# Mutating a minibinder against human C11orf68

The target, UPF0696 protein C11orf68: EDGFTAEHLAAEAMAADMDPWLVFDARTTPATELDAWLAKYPPSQVTRYGDPGSPNSEPVGWIAVYGQGYSPNSGDVQGLQAAWEALQTSGRPITPGTLRQLAITHHVLSGKWLMHLAPGFKLDHAWAGIARAVVEGQLQVAKVSPRAKEGGRQVICVYTDDFTDRLGVLEADSAIRAAGIKCLLTYKPDVYTYLGIYRANRWHLCPTLYESRFQLGGSARGSRVLDRANNVELT

The starting binder, 82 residues long: SETIEVTVTEETSPEEVAEEIVKALEEGAEKVRLTAYGREAIERALEAIIEVAKRLGRKVRITVTIETEDGKKKYIITISLE

Folding the sequences together gives this model.
């Protein structure tokens, strides 16, 4: 019955993906226009369905910024999904290593750092810092959810292109911290998202590979990163 | 208050680095500091640290500092026992 919860979350994600996105694309838009764009579309004010008084009159699924080097490559998602279904009926054990191998085999290697913030100045300030880091080339691509009517927390996703590349994941964490972000970050490979595997799943898989906690101290500002698979805390 | 310094390169054996770290910590070093330049070197350093945790059977505390030096990423990893 875990499929009901995962199926519901997948349907909500599909709806947001299919609605229009507000995009600042550094590949086609001068960097000097970024500040005006950020002022026009603060994520705490862009509404999911275009409420009166918001800067958008139409639904917005996501607000995104694409860096100069962004090159979309989702990999073989259809093959991944087919292999996943075959695996589920095969009787073979499903483990974190199984998911990693599926992701490698089908070249579905992207993942993302996630942060959850309440609507308001902190969210808008964090998003602006992330957006600038993307346009300046320290990060590749990021998106933020629009404001929901019920006023729940919003999510910023900061993508990396290969979750098996620990260095690249750690470099993205460092770039997020350099943008002044102090909240908890969690890292989830896209393979889990494409297969609809969330915290509550029947295989007891943990979709979060890393946690990053801001840490003030030492010779430079840093973070404590927990590798959940190997029980190693990087502080 | 002894800190042992180790430089890790892309040619460094993670197993040999792990042995050196374990030896230093068992001999009473309070901290071991690894310095690595570049992507391959840091991966070897992280592999070594995982091996250290396995050999010691204890929680290992790691502090990572990332700096840019002449356009290259420099990784400074300080290792201590919990």

The site on the target includes a C-terminal strand, N231 to L234, flanked by N230 and T235. It also takes in helical residues R100, I104, R166 and L167 and a loop bearing D162, T164 and D165.

All structures and binding effects here are predictions, not experimental findings. Each step mutates the parent, meaning the best binder so far.

## Step 1: Y37E + V64F

Is there any binding penalty from Y37E + V64F?

Result: None is predicted, and no bonus either. Neither the starting design nor this variant, with an acidic loop residue and an aromatic ring on strand 3, can be placed reliably on the target. The starting design remains the parent.

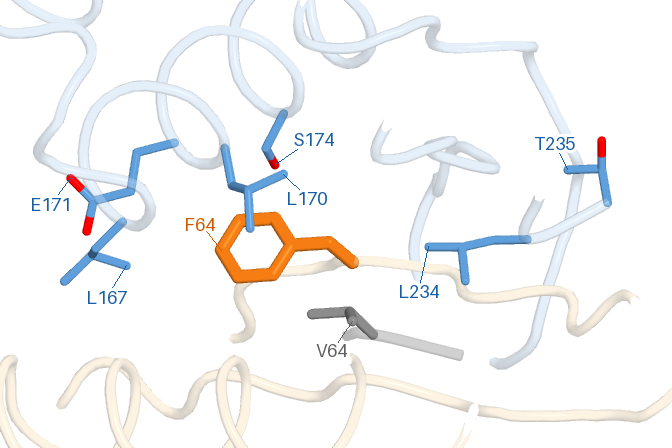
V64F, with the old side chain gray and the new one orange, is shown with target residues including L167, L170 and L234 in blue. Throughout, dashed lines are the polar contacts of just the one model drawn; the discussion ignores those that don't recur across predictions.

## Step 2: K59R + V60I + R61T

Would this variant bind more weakly than the parent, or more strongly?

Result: Probably neither; the prediction is equally poor. Changing strand 3 and the loop before it still yields no dependable binding geometry, so the mutations are dropped.

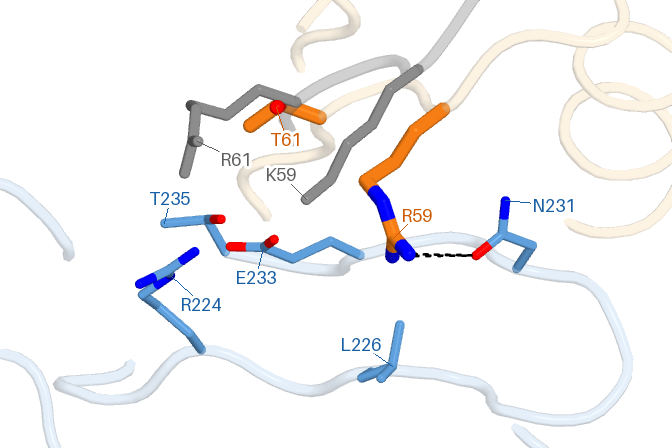
R61T and K59R are shown with target R224, L226, N231, E233 and T235.

## Step 3: L46W + V64I

What happens to binding when the binder carries L46W + V64I?

Result: Predicted binding improves greatly. A defined interface appears, with W46 on helix 2 lying against target R166 and L170, and I64 on strand 3 against target L234. The larger nonpolar side chains plausibly bury enough surface to anchor the binder, though their contributions cannot be separated. Both are carried forward.

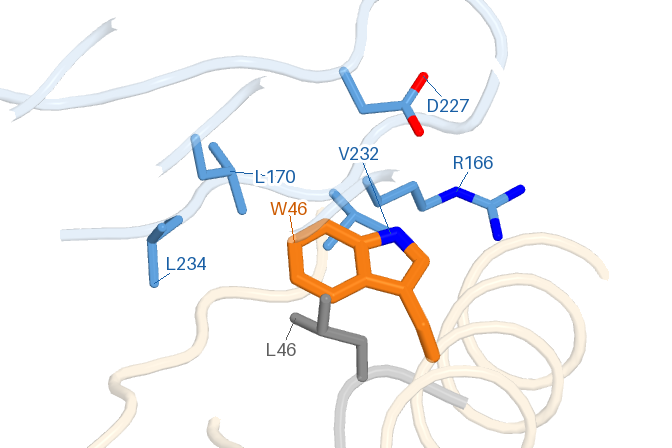
L46W is shown with target R166, L170, D227, V232 and L234.

## Step 4: R39H + I49F + T63L

Is this variant likely to gain or lose affinity?

Result: It is predicted to lose a great deal. In the parent, helix 2 residue R39 forms salt bridges with target D165 and E171, I49 rests on target V232, and T63 grazes the target's C-terminus. The variant has no reliable placement. Mostly neutral histidine may fail to replace the bridges, or phenylalanine may crowd V232. The parent stays.

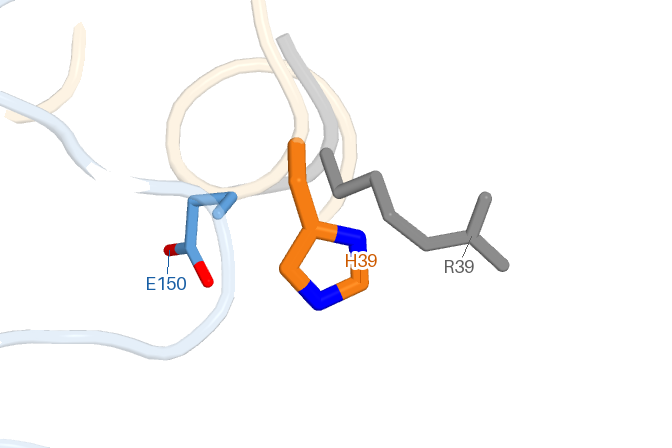
R39H is shown with target E150, the old binder overlaid on the new pose.

## Step 5: V60I + R61T + I62V

How does V60I + R61T + I62V change affinity?

Result: It lowers predicted affinity sharply. Along binder strand 3, position 60 loses its backbone hydrogen bond to target N231, position 61 its salt bridge to E233, and position 62 its packing against V232 and L234. Together these losses suggest a looser pairing with the target strand. The variant is discarded.

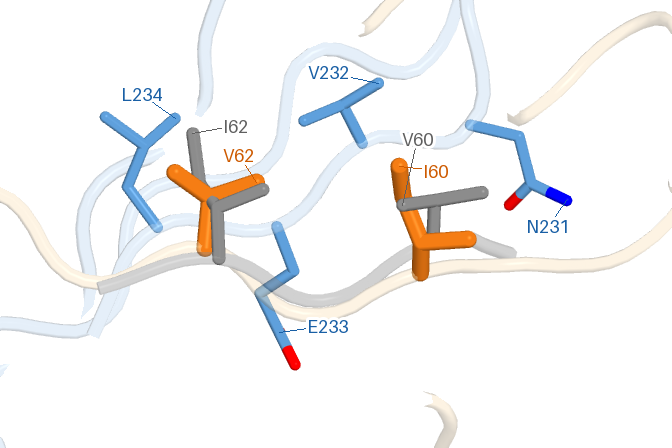
I62V and V60I are shown with target N231, V232, E233 and L234.

## Step 6: K59R + I62V + I66K

Does K59R + I62V + I66K reduce binding?

Result: No, predicted binding increases. Binder loop residue 59 trades its salt bridge with target E233 for a hydrogen bond to N231 and contact with L226, despite the nearby positive R224 and R228. This time V62 keeps its contact with target V232 and L234, so valine itself can fit. K66 reaches target L167, whereas I66 had no lasting partner.

Binder R39 also shifts from target D165, L167 and E171 to D162 and T164. Any of these changes could contribute, and all three mutations enter the parent.

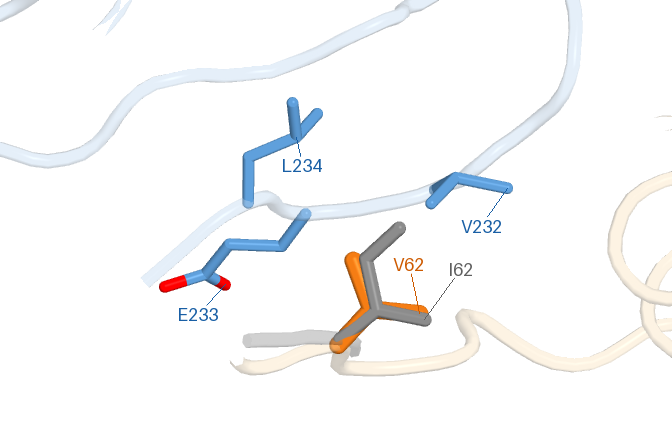
I62V is shown with target V232, E233 and L234, the old binder overlaid on the new pose.

## Step 7: T65E + K73T

Does T65E + K73T carry a binding penalty?

Result: No penalty is predicted, nor any bonus. Binder position 65 only brushes target L167 with either side chain. On strand 4, K73T removes a salt bridge to target D165, which suggests that this bridge is dispensable. The parent is unchanged.

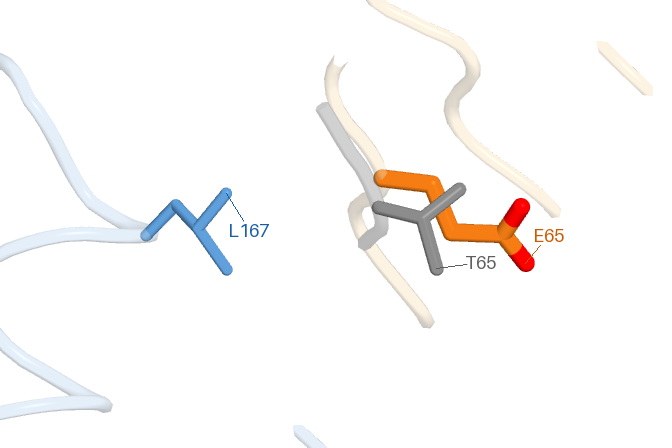
T65E is shown with target L167.

## Step 8: V60I + R61T

Would V60I + R61T make binding weaker or stronger?

Result: Weaker, according to the prediction. I60 keeps its backbone bonds and adds contact with target V232, but T61 gives up the salt bridge to target E233 and only skims T235. Elsewhere, binder E43 loses its bridge to target R166, and W46 its contact with V232. The cost could be local or come from these wider shifts. Neither mutation is kept.

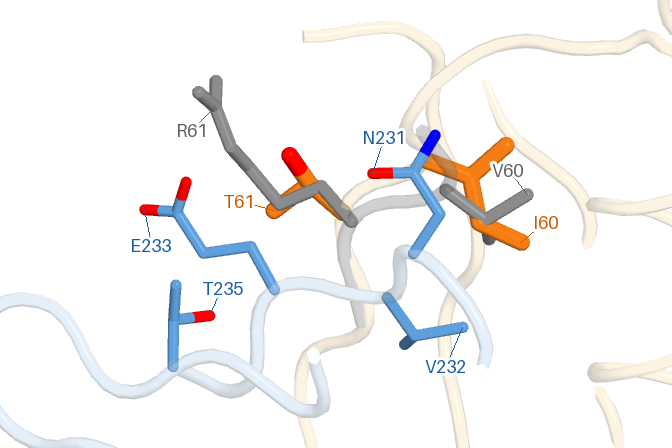
V60I and R61T are shown with target N231, V232, E233 and T235.

## Step 9: R58Y + E67R

What happens to binding with R58Y + E67R?

Result: It is predicted to deteriorate. Binder loop residue 58 loses a backbone hydrogen bond to target N231, while position 67 has no stable partner before or after. Binder R39 returns to target D165 and E171, and E43 loses its bridge to R100, suggesting that helix 2 sits differently. The parent stays.

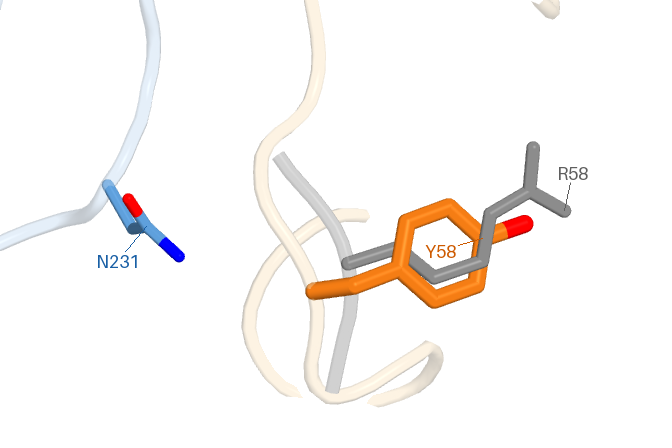
R58Y is shown with target N231.

## Step 10: E47D + R61T

Should E47D + R61T be expected to gain or lose affinity?

Result: It is expected to gain. On helix 2, D47 retains the salt bridge to target R100 with a shorter side chain. T61 loses the bridge to target E233 but stays against T235. The contacts alone do not explain the gain, although a less flexible aspartate might hold R100 at a lower entropic cost. Both mutations are carried forward.

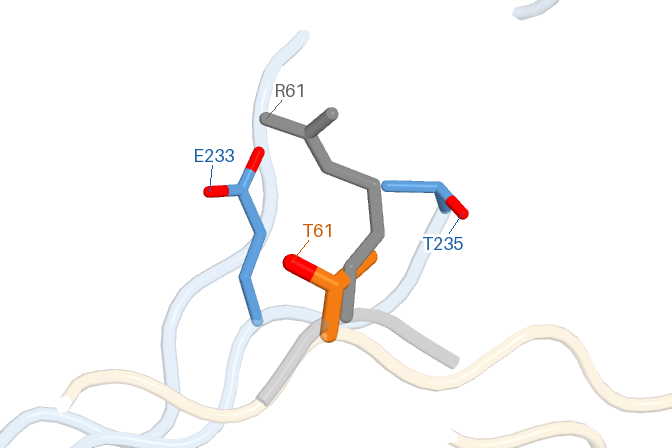
R61T is shown with target E233 and T235.

## Step 11: I50R + V60W + V62H

How does I50R + V60W + V62H affect affinity?

Result: Predicted affinity falls steeply. In the parent, I50 touches target N230, V60 and V62 pair with the target strand through their backbones, and V62 nestles against V232 and L234. With charged, bulky or polar replacements, no dependable complex remains. Crowding or buried polar groups could be responsible, but no single mutation can be blamed. All are dropped.

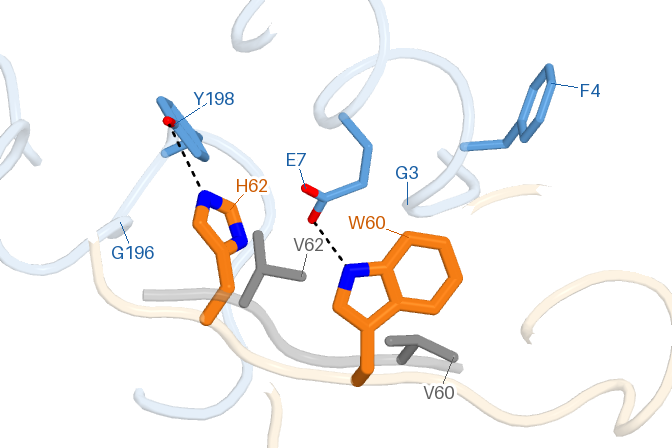
V62H and V60W are shown with target G3, F4, E7, G196 and Y198, the old binder overlaid on the new pose.

## Step 12: V60I

Does V60I reduce binding?

Result: No, predicted binding holds. Isoleucine preserves the backbone bonds to target N231 and E233 and touches V232, while binder W46 loses its own contact with V232. This looks like an even exchange, and the parent keeps valine.

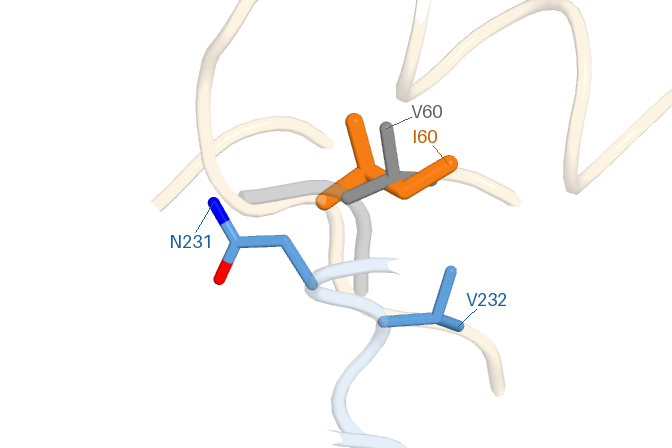
V60I is shown with target N231 and V232.

## Step 13: R59K

Is there a binding penalty for R59K?

Result: Neither a penalty nor a bonus is predicted. Lysine gives up the contact with target L226 and the hydrogen bond to N231, but restores the salt bridge to E233. Either long, positive side chain seems to serve. The parent keeps arginine.

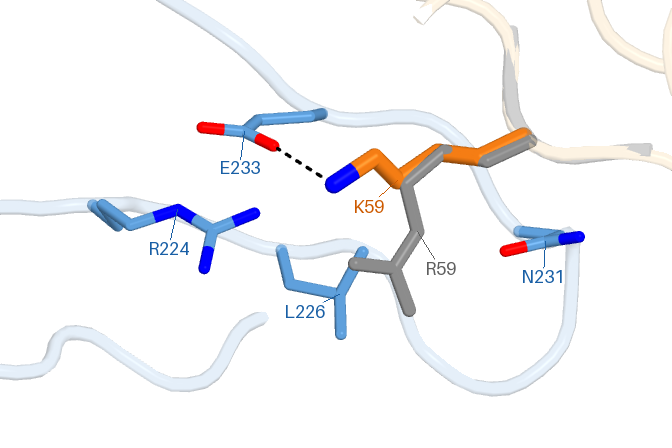
R59K is shown with target R224, L226, N231 and E233.

## Step 14: D47E + R59K + K73T

Would this variant bind more weakly or more strongly than the parent?

Result: More weakly, the prediction indicates. Binder position 47 loses its bridge to target R100, and R39 swings from target D162 and T164 back to D165 and E171. K59 again bridges to target E233, and position 73 has no lasting contact either way.

Since R59K alone is neutral, suspicion falls on D47E. It is not tested alone, however, and glutamate does reach R100 in an earlier parent. The variant is discarded.

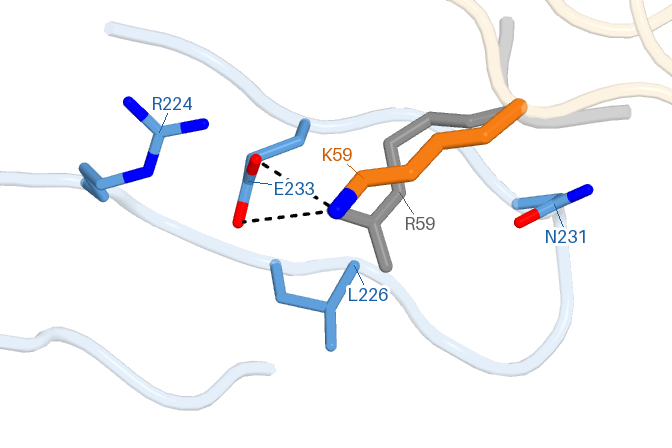
R59K is shown in this variant with target R224, L226, N231 and E233.

## The final design and what the target wants

The best design comes from step 10 and is predicted to bind far better than the start. It carries L46W + E47D + K59R + R61T + I62V + V64I + I66K.

Its sequence: SETIEVTVTEETSPEEVAEEIVKALEEGAEKVRLTAYGREAIERAWDAIIEVAKRLGRRVTVTITKETEDGKKKYIITISLE

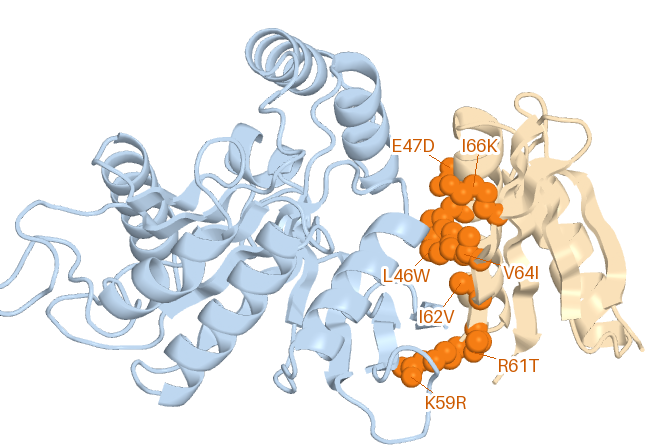
The final complex is shown with the target pale blue, the binder pale orange and the side chains that differ from the start as orange spheres.

The predictions favor a nonpolar center, with binder W46, I49, V62 and I64 covering target V232, L234, R166 and L167. The interface first appears when tryptophan at 46 and isoleucine at 64 arrive together. Alongside, binder positions 60 and 62 pair their backbones with the target's C-terminal strand. Compact, branched side chains suit both, and position 59 accepts arginine or lysine.

Around this center, the predictions favor complementary charges on helix 2: R39 facing target D162, E43 between R100 and R166, and an acid at 47, probably aspartate, facing R100. Salt bridges from binder positions 61 and 73 appear optional.

They disfavor combinations that put bulky or polar residues at binder positions 49, 50, 60 and 62, remove the charge at 39, or break backbone bonds to target N231. These warnings come from grouped mutations, so each individual cause remains an inference.